# Mutating a minibinder against a Clostridium dUTP diphosphatase

The target was dUTP diphosphatase from Clostridium: MIKVKLINKNAKLPQRGREGDAGLDLYTCKTITIKSHETTAIPTGVCVELPYGMEAQIRPRSGISLNGFEDNYVRVILGTIDCNYRGEINIITYNQEDKDVTVPKGTKLAQMIINNINMESLTLVDELSKTERGLCGFGSSGTK

The starting binder was a 90-residue miniprotein: GLPVRVSFIVYPPGDDDPDVGVYVELGEEFLAEILEEAPSLSPESIVEAAARAVVRILRESGVEEADVTLRVEVDGELYTRRFPLRPLPQ

The two are predicted to dock like this:
Amino acid sequence: MIKVKLINKNAKLPQRGREGDAGLDLYTCKTITIKSHETTAIPTGVCVELPYGMEAQIRPRSGISLNGFEDNYVRVILGTIDCNYRGEINIITYNQEDKDVTVPKGTKLAQMIINNINMESLTLVDELSKTERGLCGFGSSGTK
Amino acid sequence: GLPVRVSFIVYPPGDDDPDVGVYVELGEEFLAEILEEAPSLSPESIVEAAARAVVRILRESGVEEADVTLRVEVDGELYTRRFPLRPLPQ
């Protein structure tokens, strides 16, 4: 069970906008002015308790990434919420504009995606098994 | 001051499966607002104010329909209330 805490009256419960959406909508809970070319943590008023083996990713919304917020390019920087974090979720946002940009409270600025993660320990070895791909990295899968 | 805790579980309408519910706890600033709106500090008044606040939270968060289990703890005593959330008549 994933538990949510709403810190204040301006916080909104994260919800999927449409059935099947990968992300839960995240809203700002405070009006913040982001100075030109600065990065600011914008509060959501939301805390989560994630079970062990889960994470939450705070991700940009594609519409804002493509078109900006009210035609201003503010960039949400991806954040990771570990399963032991109980603090307020912030939306880390960079203002790419040459002017200050005000983001009002209640803005649907980001999304949160909850994932299962692999918690297996790493094992140090001298050699790895061989495959056809082998050491081929970027763009090499079609060389033959 | 007075130990009051408010939490609730939101289920899809007609559903009470704990695997699909969302557990929500209200923070201290919310609790202060609830206590200001209660006509008294009796448990009954606090529970009613909490119920109204939860309905407001859910509607403002875009929840159109749900079944809600409200839990209010006042001075270590637990009060539980179940109610539906349905679209407002229009």

The site lay near the target's N-terminus. Binder strand 2 and the following loop paired with a target strand through backbone hydrogen bonds, from binder Y23, E25 and G27 to target V4 and L6. Binder helix 1 rested against target N8 and K9, while helix 2 and the loop after it met target L13 and Q15.

All structures and outcomes here were computed, and none was measured. Each design was made from the best one so far, called the reference, and compared with it. Mutations always refer to the binder.

1. G21A ranked about level with the starting design. The loop glycine had no persistent contact with the target, and alanine only grazed target M1. The added methyl group appeared to be tolerated, but it was not kept.

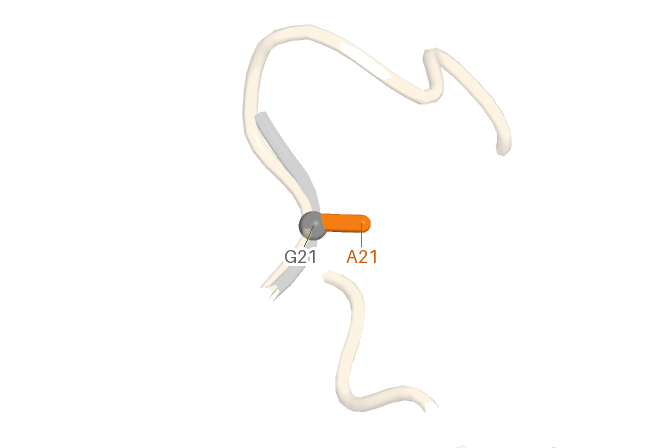
Binder mutation G21A, with no target residue near enough to draw; close-ups show the old side chain in gray, the new one in orange and target residues in blue. The close-ups each come from a single predicted structure, whose polar contacts are dashed; some don't hold up in repeat predictions, and the text doesn't count them.

2. F30N was computed to be favorable and became the reference. In helix 1, phenylalanine had packed against target L6, N8 and K9, whereas asparagine formed a hydrogen bond to the N8 backbone. Binder E29 also gained a hydrogen bond to the target K9 backbone, and binder S61 packed against target K12. A small polar side chain may have suited this polar loop better than an aromatic ring.

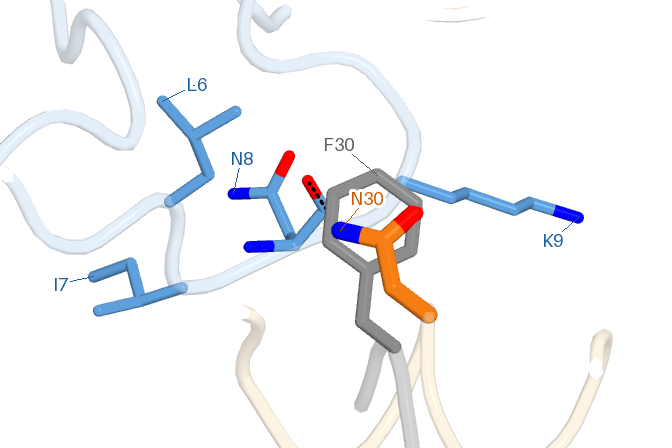
F30N with target L6, I7, N8 and K9.

3. E25M left the ranking essentially unchanged and was set aside. Methionine preserved this strand position's backbone hydrogen bonds to target V4 and L6 and added packing against target K5. The extra contact brought no evident benefit, although the result suggested that a negative charge was dispensable here.

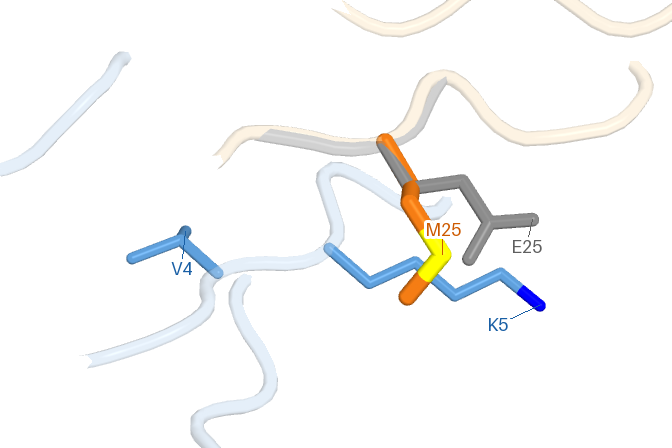
E25M beside target V4 and K5.

4. V24S with S61K ranked far lower, and no reliable binding pose was obtained. In the reference, strand residue V24 packed against target L6 and L13, while S61 of helix 2 lay against target K12 and L13 and hydrogen-bonded to the L13 backbone. Serine may have left a hydrophobic gap at position 24, or lysine may have crowded position 61. The two effects could not be separated.

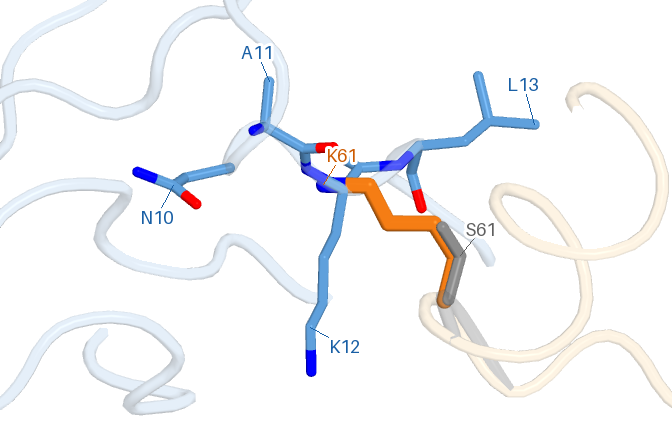
S61K, with the variant overlaid on the earlier design's pose, near target N10, A11, K12 and L13.

5. E33D was computed to be neutral and was not retained. Both the glutamate and the shorter aspartate made only marginal contact from helix 1 to target K9. Binder E29 gained packing against K9 as binder S61 lost its packing against target K12, changes that may have offset each other.

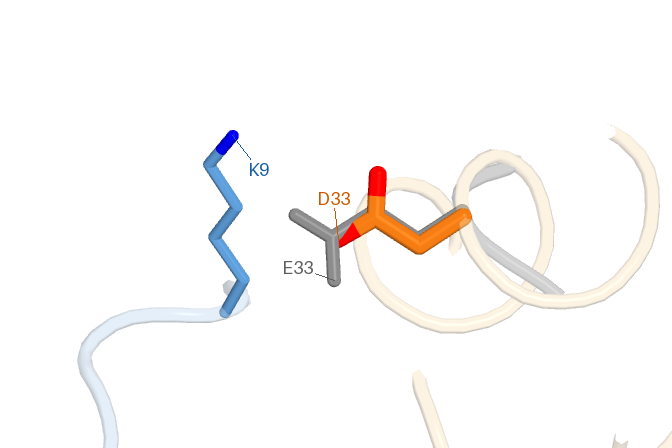
E33D and target K9.

6. The combination of E25P and E60V was predicted to be severely damaging, leaving no dependable model of the complex. E25 had formed backbone hydrogen bonds with target V4 and L6, and E60 of helix 2 had formed one with target K12. Proline lacks an amide hydrogen and fits poorly within a strand, so disrupted pairing was a plausible cause. Valine, which is unfavorable in helices, could also have contributed.

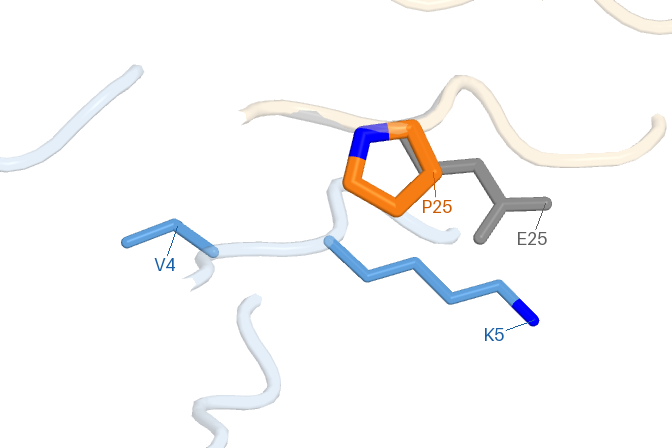
E25P next to target V4 and K5.

7. Y23G together with S61N ranked much lower, and the binder could not be placed with confidence. Y23 had packed against target M1 and K3 while its backbone paired with I2 and V4. Glycine removed the ring and probably loosened the strand. Asparagine may also have been too large for the space that S61 occupied against target K12 and L13.

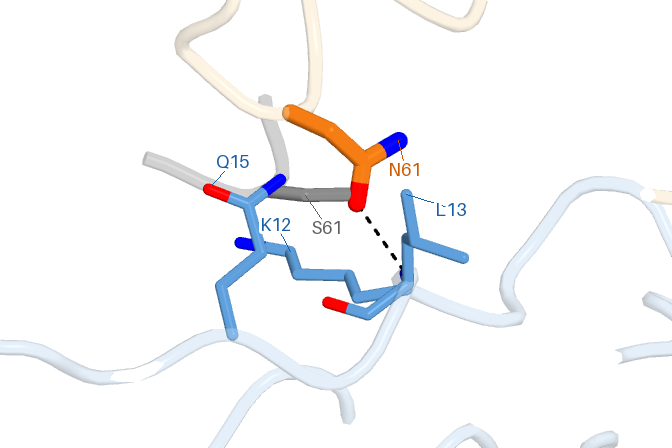
S61N among target K12, L13 and Q15.

8. D15S with E64R was expected to enhance affinity, and this design became the reference. Neither loop position made persistent contact with the target before or after mutation. The pair made the binder less negatively charged, but the contacts did not explain the gain or show which mutation mattered.

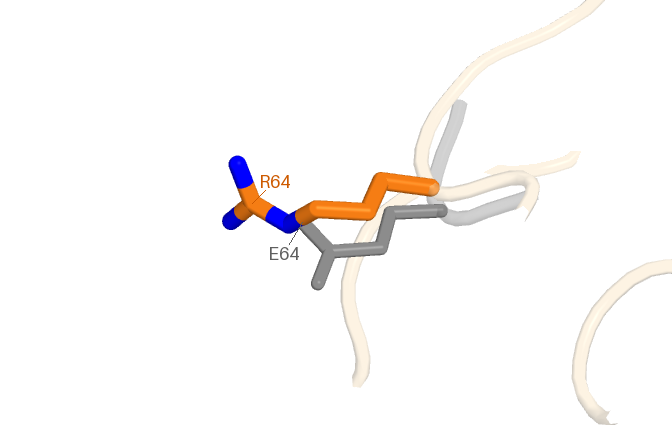
E64R, with no target residue near enough to draw.

9. E25K with E33Q was computed to be strongly unfavorable. In the current reference, E33 packed against target K9 and formed a salt bridge with it, whereas neutral glutamine only brushed that lysine. K25 kept the backbone bonds to target V4 and L6 but put a positive charge near target K5. Binder E60 also lost its backbone bond to target K12. Poorer charge complementarity at either mutated position could have explained the decline.

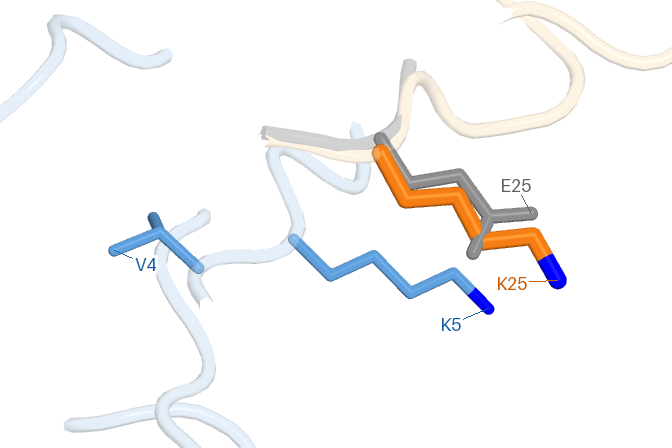
E25K alongside target V4 and K5.

10. Combining L26I and G27N lowered the ranking sharply and yielded no credible pose. At the end of strand 2, L26 had packed against target L6, and the adjacent G27 had formed a backbone hydrogen bond with the same residue. The branching of isoleucine close to the backbone, or a new side chain in place of glycine, may have disturbed this close fit.

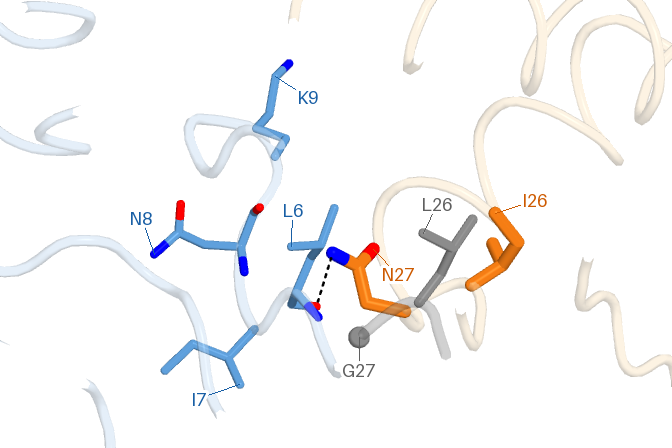
L26I and G27N with target L6, I7, N8 and K9.

11. G21A with A53R was predicted to be highly advantageous, and both were carried into the new reference. Alanine at position 21, like glycine, only grazed target M1. In helix 2, A53 had made no lasting target contact, but the long arginine side chain reached the backbone of target K9 and formed a hydrogen bond. Since G21A alone had been neutral in design 1, A53R was the likelier source of the gain, although it was not tested alone.

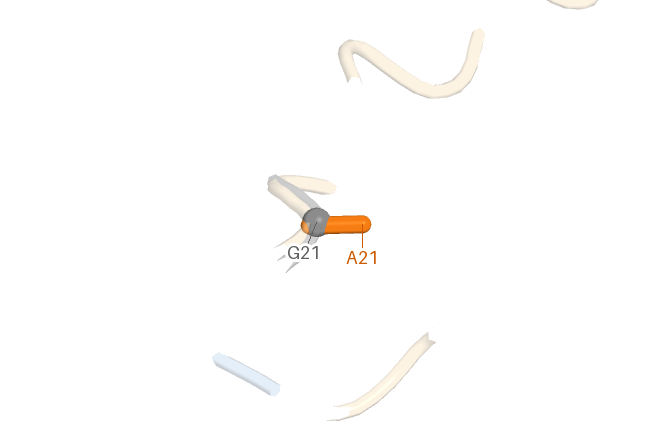
G21A, with no target residue within drawing range.

12. E33D with G62A was expected to reduce affinity substantially. Aspartate kept the salt bridge to target K9 but lost the packing that glutamate had supplied, and A62 lost the loop glycine's faint contact with target Q15. Binder N30 gained packing against K9, while binder R53 lost its hydrogen bond to the K9 backbone. E33D had been neutral in design 5, which cast suspicion on G62A. However, that earlier reference had lacked both R53 and the E33 salt bridge, so the shorter acid could have mattered more here.

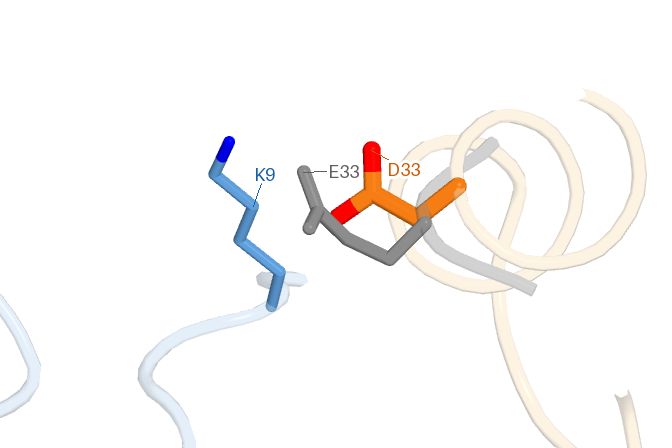
E33D shown with target K9.

13. V22W with V63H ranked lower. On strand 2, V22 had only skimmed target I2 and V4, whereas tryptophan packed against target V4, L13 and L24. Histidine retained the packing of V63 against target Q15 and added hydrogen bonds to it. Meanwhile, binder E60 and S61 lost their contacts with target K12. The larger side chains may have gained their local contacts by displacing the end of helix 2.

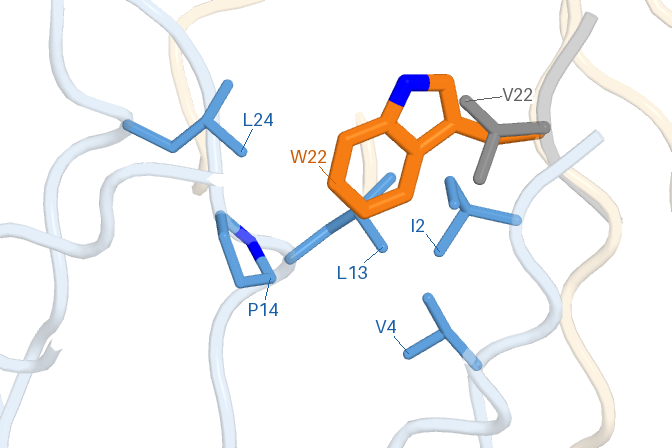
V22W amid target I2, V4, L13, P14 and L24.

14. N30Y was computed to be highly unfavorable. In this reference, N30 touched target L6, N8 and K9 only lightly. Tyrosine packed against all of them and hydrogen-bonded to the backbones of target K9 and A11. However, binder E29 lost its packing against K9, R53 its bond to K9, and E60 its bond to target K12. As the comparison with phenylalanine had suggested, a ring here seemed to obstruct neighboring interactions.

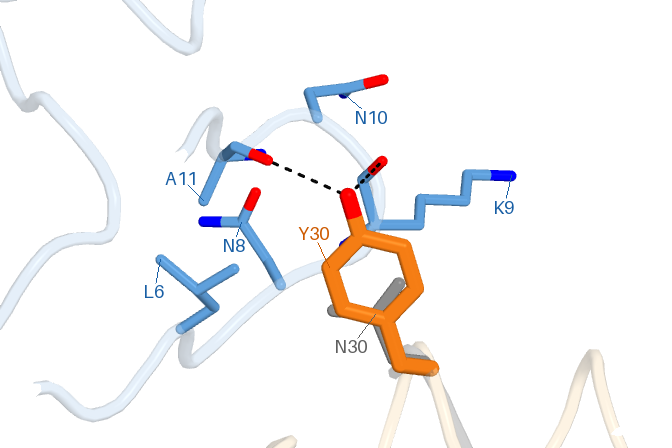
N30Y with target L6, N8, K9, N10 and A11.

15. Y23Q with E29N ranked far below the reference. Glutamine maintained the strand pairing with target I2 and V4 and the contact with M1, but lost the tyrosine's packing against K3. In helix 1, E29 had packed against and hydrogen-bonded to both target N8 and K9, and the shorter, uncharged asparagine kept only the N8 packing. Either loss could have been responsible, and intact strand pairing did not compensate.

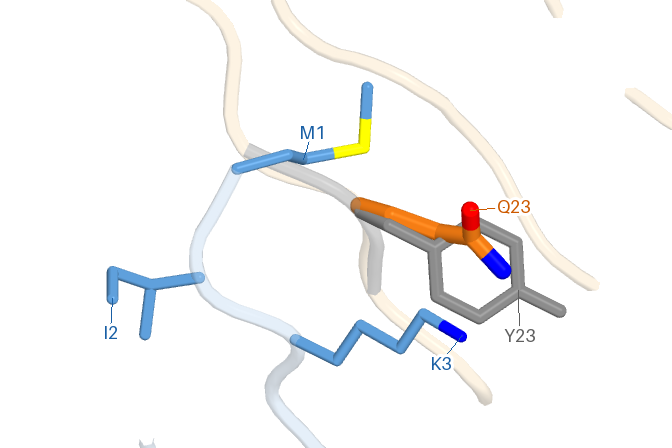
Y23Q near target M1, I2 and K3.

16. L26F with I57F was predicted to be very damaging, with no trustworthy pose remaining. L26 had packed against target L6, and I57 of helix 2 had lightly touched the same leucine. The space around L6 was probably too tight for one or both rings, though disruption of the binder's own core was also possible.

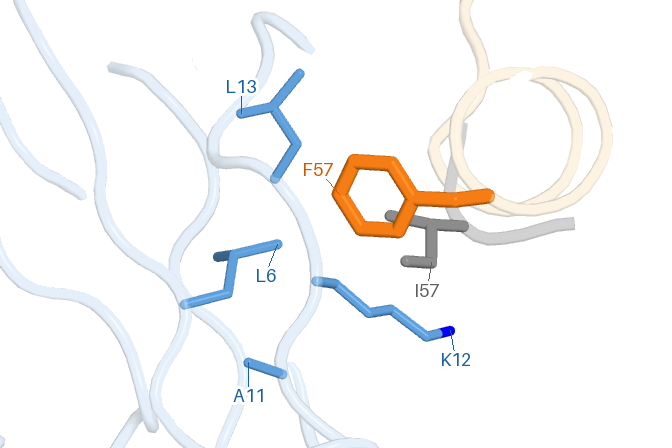
I57F with target L6, A11, K12 and L13.

17. N30G was expected to reduce affinity greatly. The light contacts of asparagine with target L6, N8 and K9 disappeared, and glycine made no lasting contact in their place. These small losses did not readily explain so large a decline, but glycine may also have destabilized helix 1. Together with the aromatic variants, this suggested that position 30 needed a side chain of modest size.

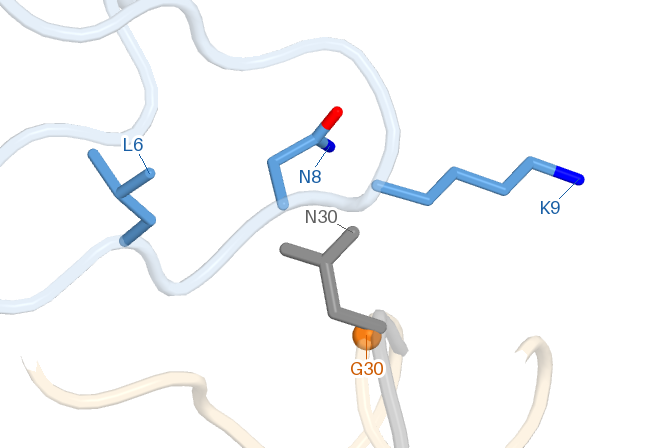
N30G beside target L6, N8 and K9.

The best design overall was design 11, which carried D15S, G21A, F30N, A53R and E64R. It ranked far higher than the starting binder, and its interface was predicted with confidence.

Its sequence was: GLPVRVSFIVYPPGSDDPDVAVYVELGEENLAEILEEAPSLSPESIVEAAARRVVRILRESGVREADVTLRVEVDGELYTRRFPLRPLPQ

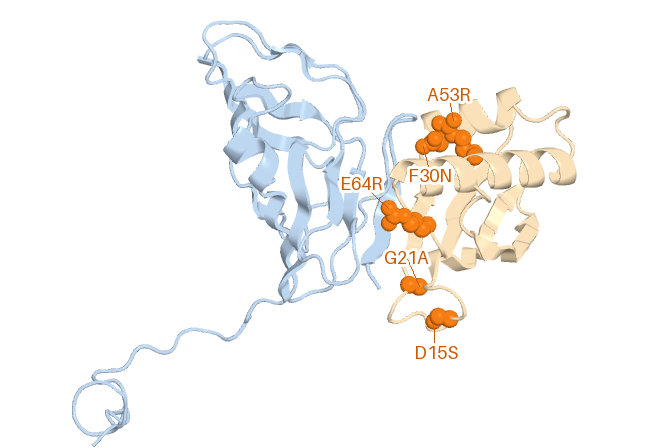
The whole final complex, with the target in pale blue, the binder in pale orange and side chains that differ from the start as orange spheres.

Against this target, the predictions favor a binder strand whose backbone, at positions 23, 25 and 27, pairs with target I2, V4 and L6. The best design supported this pairing with an aromatic Y23 over target M1 and K3, and with aliphatic V24 and L26 against the hydrophobic patch of target L6 and L13. Position 25 accepted glutamate or methionine.

Around target N8 and K9, the predictions favor polar side chains of suitable reach: glutamates at binder positions 29 and 33, arginine at 53 to meet the K9 backbone, and a compact asparagine at 30. At the other end of the site, they favor keeping the backbone bond from binder E60 to target K12, a small hydroxyl-bearing S61 against target K12 and L13, and V63 against target Q15.

The clearest things to avoid are an aromatic ring or glycine at position 30. Proline or lysine at 25, replacement of glycine 27 or 62, and added bulk at 22, 26, 57, 61 or 63 also appeared in lower-ranked designs, but only in paired mutations, so those warnings are less certain. Throughout, new contacts were a poor guide to predicted affinity when they came at the expense of existing hydrogen bonds to target K9 and K12.